The target here is a DUF3088 family protein from Bacteroidota, and the sequence shown may be only one domain of it. Residues are numbered sequentially along each chain.

Target sequence: MALKATIHKDRLFLLNPNFKDERLGAESQFYFCPFNAMLEGVLHYYPELKDKLDITYVDFPRPRKPIIHFLGEENQGTPVLVLPSGQEHSTQLPVQQYRENRFIHGSEGIAAYLAEKYGIALIHP

The binder is a nanobody, a single antibody domain that reaches its target mostly through three loops, CDR1, CDR2 and CDR3. This is the first baseline.

Starting nanobody: QVQLVESGGGLVQAGGSLRLSCAASGRIFSNYSFGWFRQAQGKEREFVATISGGGDETYYTNSVKGRFTISRDDATNTVYLQMNSLKPEDTAIYYCAARESDAPFGYERAPNYLYWGQGTQVTVSS

The site on the target is mixed. Pro34 and Phe35 form a greasy patch, with Ser107 and Glu108 close by. Arg23, Arg62 and Arg64 bring positive charge, while Thr78 and Gln96 offer hydrogen bonds. In the starting model, the binder's CDR1 leans on the Phe35 patch, Glu57 in CDR2 pairs with Arg23, and the long CDR3 covers much of the rest.

Every structure and every binding effect below is computed from modelled interfaces; none is measured. Each mutant is compared with the current baseline, and replaces it only if it is predicted to bind better.

## D102L + P111E

Quick sanity check on D102L + P111E, both in CDR3: gain, loss, or wash? In the baseline, the binder's Asp102 forms a salt bridge with target Arg64 and hydrogen bonds with Thr78, and sits against Leu15 and Cys33. Pro111 touches Gln96 and hydrogen-bonds to it through its backbone.

Prediction: Loss, and a large one. The baseline stays. The model gives no trustworthy placement for either new side chain, so the contacts can't explain the drop or say which edit causes it.

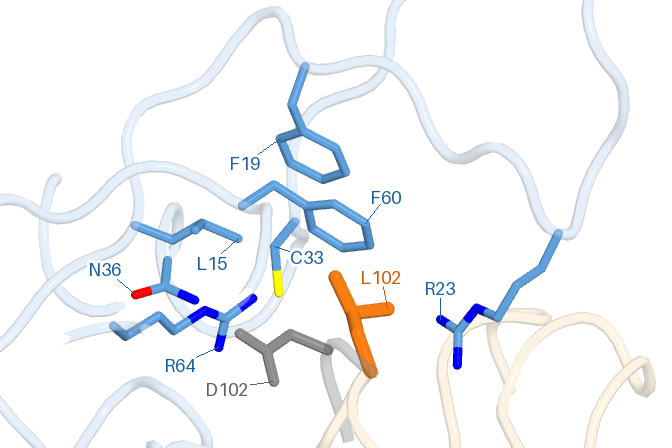
Close-up of D102L, with the old side chain in gray, the new one in orange and target residues, including Arg64, Cys33 and Leu15, in blue. Each close-up shows one of several predicted models, with close polar atoms joined by dashes; a bond that most other predictions lack is treated as absent in the text.

## G55A + F105D

Would you expect G55A + F105D to help this binder engage the target? Gly55, in CDR2, has no steady contact. Phe105, in CDR3, lies against target Arg62, Arg64 and Gln76.

Prediction: Yes, it should help, and the mutant becomes the baseline. Asp105 now forms a salt bridge with Arg62 and hydrogen-bonds to the backbone of Gln76 and Gly77, while Ala55 touches Arg23. Nearby, Asp102 gains a salt bridge with Arg62 but loses its packing on Cys33 and Thr78. A negative charge probably suits this arginine-rich corner better than a greasy ring, though the two edits are not separated.

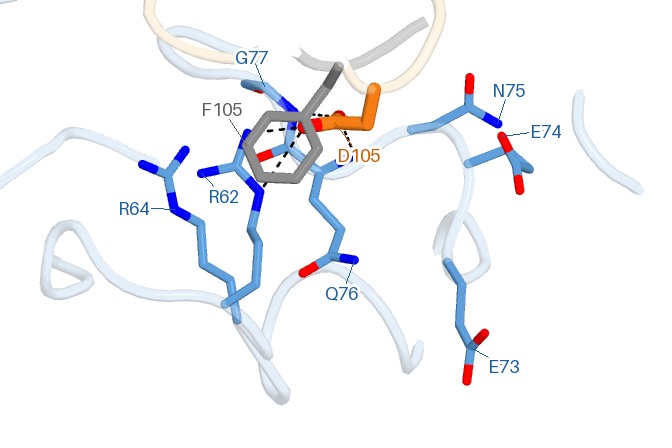
Close-up of F105D, with target residues including Arg62, Gln76 and Gly77.

## G106N + P111E

I am working through a panel of designs and would really appreciate your view: does G106N + P111E make the binder stick better to the target? Both edits are in CDR3. Gly106 shares a backbone-to-backbone hydrogen bond with target Glu74, and Pro111 packs on Gln96.

Prediction: Yes, it improves binding, and both edits are carried forward. Asn106 now rests against Glu74, and Glu111 still packs on Gln96. Asparagine gives position 106 a polar side chain beside a charged residue, which may help, but the contacts barely change and don't fully explain the gain.

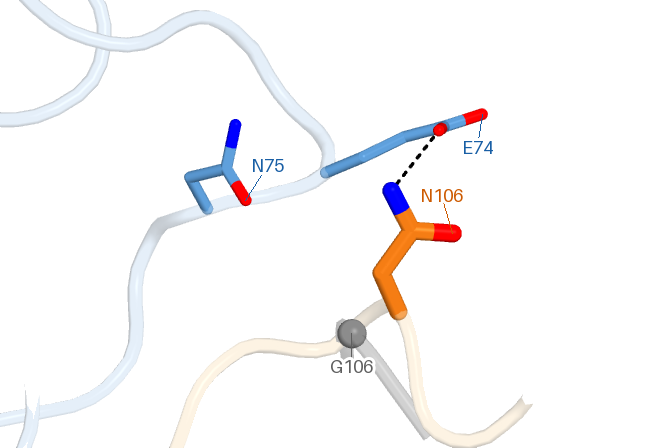
Close-up of G106N, with target residues Glu74 and Asn75.

## P104S + L114Q

Is the P104S + L114Q variant worth pursuing for binding? In CDR3, Pro104 has no steady contact with the target, and Leu114 packs on Glu108.

Prediction: Not for binding; it's about the same, so the baseline stays. Ser104 grazes Glu74, Gly77 and His105, and Gln114 has only light contact with His105 and Gly106. Tyr32 loses a hydrogen bond to Glu108, while Glu100 no longer sits uncomfortably near that same negative charge. These small changes may simply offset one another.

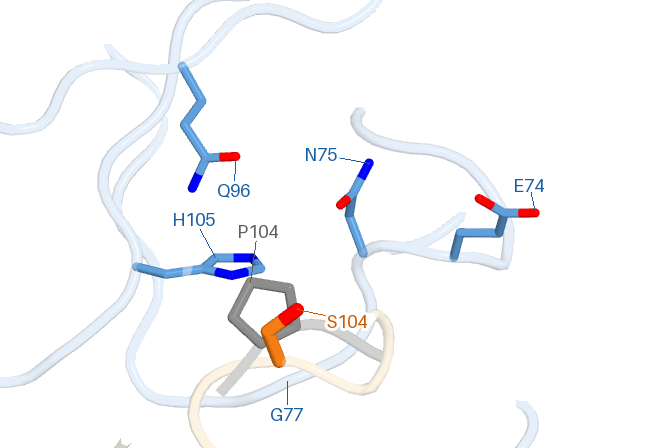
Close-up of P104S, with target residues including Glu74, Gly77 and His105.

## I28L + D102L + P104S

Quick sanity check on I28L + D102L + P104S: gain, loss, or wash? Ile28, in CDR1, has no steady contact, and neither does Pro104. Asp102 forms salt bridges with target Arg62 and Arg64 and hydrogen-bonds to Thr78.

Prediction: Gain. All three edits join the baseline. Leu28 settles against Pro34 and Phe35, Leu102 packs on Cys33 and Phe60 while its backbone bonds to that of Thr78, and Ser104 touches His105. The backbone of Ala103 also picks up hydrogen bonds to Thr78 and His105. Greasy contact probably repays the lost charge pairs. D102L appeared earlier in a mutant predicted to be much weaker, so its value seems to depend on the surrounding edits.

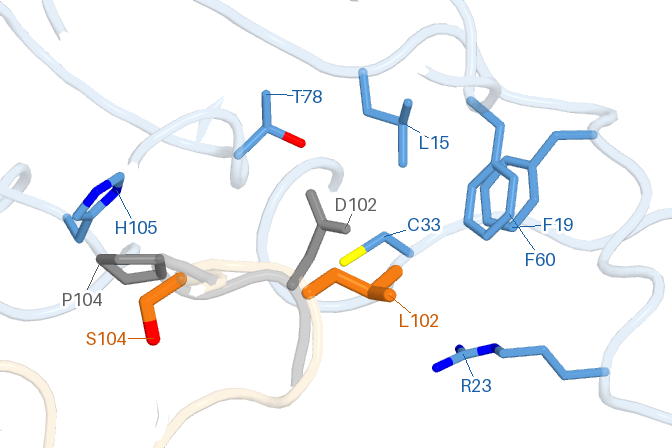
Close-up of D102L and P104S, with target residues including Cys33, Phe60, Thr78 and His105.

## A103S + Y115V

Would you expect A103S + Y115V to help this binder engage the target? Ala103 hydrogen-bonds through its backbone to Thr78 and His105. Tyr115, at the end of CDR3, hydrogen-bonds to Glu108.

Prediction: No, it should hinder engagement, and the baseline stays. Ser103 has only slight contact with Arg23 and Arg62, and Val115 touches nothing steadily. Ser104 also loses its contact with His105. Valine's side chain cannot hydrogen-bond, which likely accounts for part of the loss.

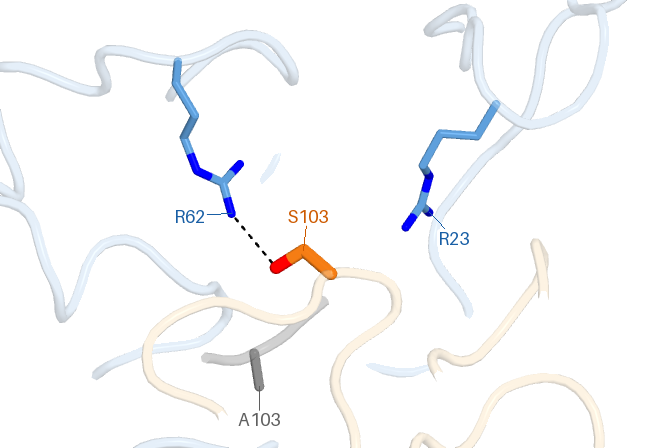
Close-up of A103S, with the old binder laid onto the new pose, near target Arg23 and Arg62.

## Y32F + E100I

I'm still working through the panel and would value your view: does Y32F + E100I make the binder stick better to the target? Tyr32, in CDR1, packs on target Phe35. Glu100, in CDR3, packs on Phe35, Gly106 and Ser107, and hydrogen-bonds to both the side chain and the backbone of Ser107.

Prediction: No, it makes binding much worse. The baseline stays. There is no reliable pose for the mutant, but isoleucine cannot replace the hydrogen bonds of Glu100, a likely cost. What Y32F contributes is unclear.

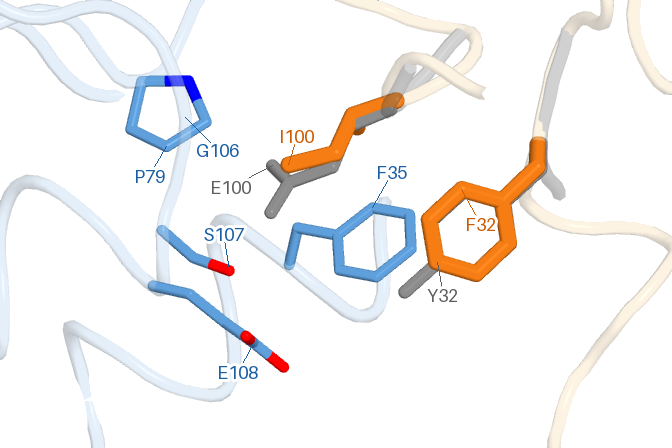
Close-up of E100I and Y32F, with the variant laid onto the earlier design's pose, near target Phe35, Ser107 and Glu108.

## Y32R + N106L + N112L

Is the Y32R + N106L + N112L variant worth pursuing for binding? Tyr32 packs on Phe35, Asn106 lightly touches Glu74, and Asn112 hydrogen-bonds to Gln96.

Prediction: No, it binds far worse, and the baseline stays. The model cannot place the three new side chains with confidence. Leucine at 112 cannot form the hydrogen bond to Gln96, which may contribute, but three simultaneous edits leave the blame shared.

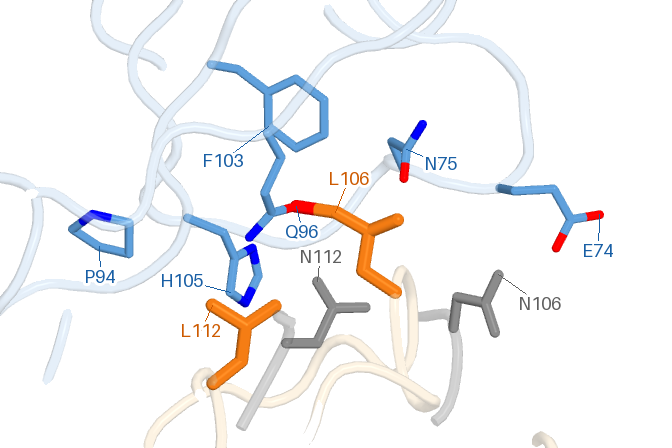
Close-up of N112L and N106L, with target residues including Glu74 and Gln96.

## G54Y + D105Y

Quick sanity check on G54Y + D105Y: gain, loss, or wash? Gly54, in CDR2, only just reaches target Leu24. Asp105 holds its salt bridge with Arg62 and a hydrogen bond to the backbone of Gln76.

Prediction: Loss, again a large one. The baseline stays. No dependable pose emerges. Tyrosine lacks the negative charge that pairs with Arg62, a plausible cost, though the bulky new side chain at 54 could matter too.

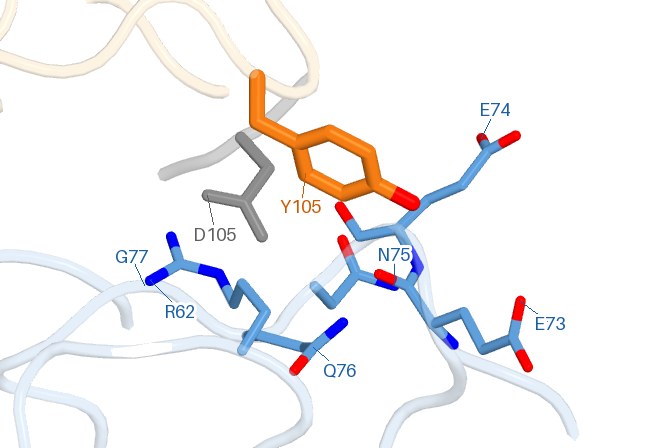
Close-up of D105Y, with the variant laid onto the earlier design's pose, near target Arg62, Gln76 and Gly77.

## A55P + R109G + Y115G

Would you expect A55P + R109G + Y115G to help this binder engage the target? Ala55 packs on Arg23, Arg109 hydrogen-bonds to Gln96, and Tyr115 hydrogen-bonds to Glu108.

Prediction: No, it should hinder engagement, so the baseline stays. Pro55 keeps Arg23 and adds Leu24, but Gly109 and Gly115 have no steady contact. Glycine has no side chain with which to replace either hydrogen bond, the likeliest reason for the loss.

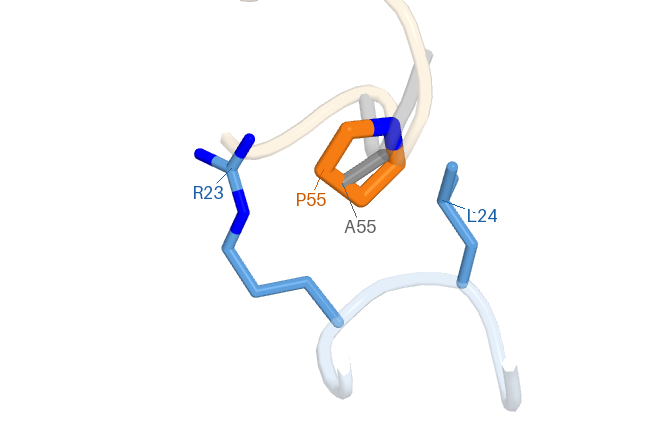
Close-up of A55P, with target residues Arg23 and Leu24.

## Y32N + G54N + D105G

Another from the panel, and again I'd appreciate your view: does Y32N + G54N + D105G make the binder stick better to the target? Tyr32 packs on Phe35, Gly54 sits at the edge of Leu24, and Asp105 pairs with Arg62.

Prediction: No, it makes binding much worse. The baseline stays. The mutant has no pose to trust. Asparagine lacks tyrosine's aromatic ring, and glycine lacks aspartate's charge; either loss could hurt, and the trial cannot separate them.

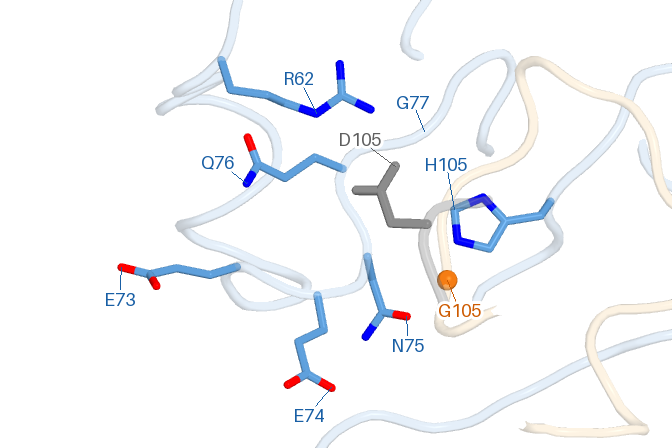
Close-up of D105G, with the variant laid onto the earlier design's pose, near target Arg62, Gln76 and His105.

## N31A + D56G

Is the N31A + D56G variant worth pursuing for binding? Asn31, in CDR1, packs on Pro34 and Phe35. Asp56, in CDR2, has no steady contact.

Prediction: Yes, it binds better, and both edits enter the baseline. Ala31 still packs on Phe35 but gives up Pro34, and Gly56 touches nothing steadily. A small nonpolar side chain may suit the greasy patch, but the contacts don't really explain this gain.

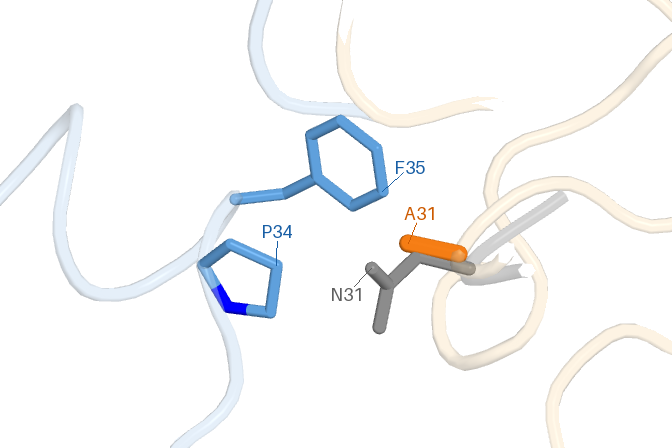
Close-up of N31A, with target residues Pro34 and Phe35.

## Y32M + D105Y

Quick sanity check on Y32M + D105Y: gain, loss, or wash? Tyr32 still packs on Phe35, and Asp105 still holds Arg62 and the backbone of Gln76.

Prediction: Loss, and a large one. The baseline stays. The pose is not dependable. Methionine is greasy but not aromatic, and tyrosine cannot replace the charge at 105, so either edit might be responsible.

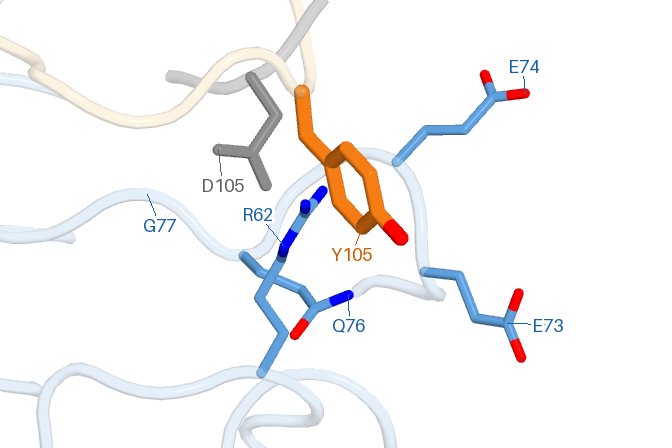
Close-up of D105Y, with target residues including Arg62, Glu73 and Gln76.

## G54D + Y115Q

Would you expect G54D + Y115Q to help this binder engage the target? Gly54 makes slight contact with Leu24, and Tyr115 hydrogen-bonds to Glu108.

Prediction: No, it should hinder engagement, and the baseline stays. Asp54 gains a salt bridge with Arg23 but also comes close to target Asp21, where like charges repel. Gln115 keeps the hydrogen bond to Glu108, yet the backbone of the binder's Gln1 loses its own. The repulsion may cancel the new salt bridge.

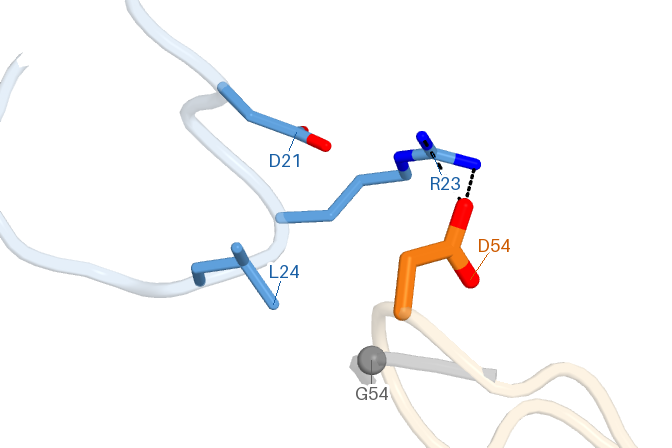
Close-up of G54D, with target residues Asp21, Arg23 and Leu24.

## Y32I + N106F

One more where I'd welcome your view: does Y32I + N106F make the binder stick better to the target? Tyr32 packs on Phe35, and Asn106 now hydrogen-bonds to Glu74.

Prediction: No, it makes binding much worse, so the baseline stays. Ile32 still packs on Phe35, and Phe106 lies against Glu73 and Glu74. Arg109 gains a salt bridge with Glu74, but Arg109 and Asn112 both lose their hydrogen bonds to Gln96, and Leu102 loses Phe60. Phenylalanine's side chain cannot hydrogen-bond to Glu74, one probable cost among several.

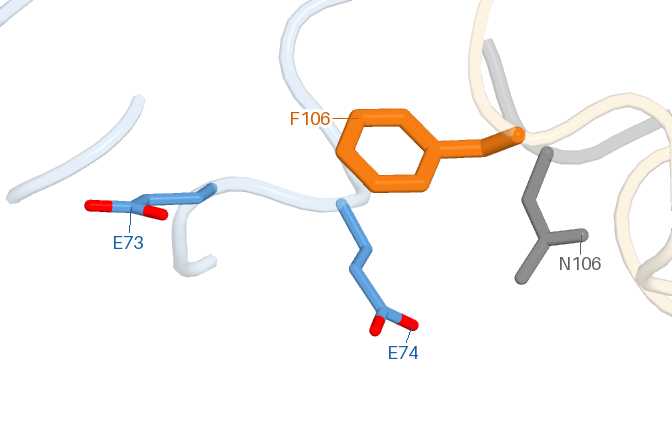
Close-up of N106F, with target residues Glu73 and Glu74.

## Where the design ends up

The best design overall is the baseline set by N31A + D56G. It carries I28L, N31A, G55A, D56G, D102L, P104S, F105D, G106N and P111E, and is predicted to bind far better than the starting nanobody.

Final nanobody: QVQLVESGGGLVQAGGSLRLSCAASGRLFSAYSFGWFRQAQGKEREFVATISGGAGETYYTNSVKGRFTISRDDATNTVYLQMNSLKPEDTAIYYCAARESLASDNYERAENYLYWGQGTQVTVSS

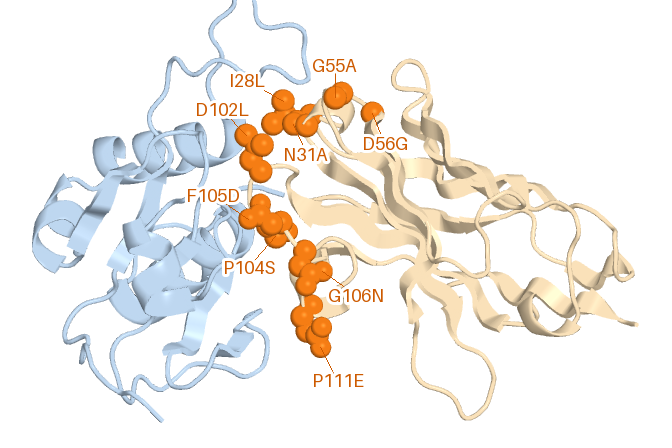
The whole final complex, with the target in pale blue, the binder in pale orange and the side chains that differ from the start as orange spheres.

## What this target wants from a binder

The predictions favor a tyrosine at 32 against Phe35. Phenylalanine, arginine, asparagine, methionine and isoleucine all accompany large predicted losses there, though always alongside other edits. Leucine at 28 and alanine at 31 fit the same greasy patch.

Near Arg62, position 105 favors a negative charge: aspartate arrives with a gain, while tyrosine and glycine arrive with large losses, again in combinations. Glu57 meets Arg23 in a similar way. Leucine at 102 suits Cys33 and Phe60, but only in the later background.

Hydrogen-bonding side chains look worth keeping at 100 for Ser107, at 109 and 112 for Gln96, and at 115 for Glu108. At 106, asparagine beside Glu74 is favored over leucine or phenylalanine, with the same doubt about partner edits.

The main things to avoid are trading these polar groups for greasy side chains or glycine, and putting a negative charge at 54, near Asp21. Gly54 is best left alone for now, since none of its replacements comes with a predicted gain.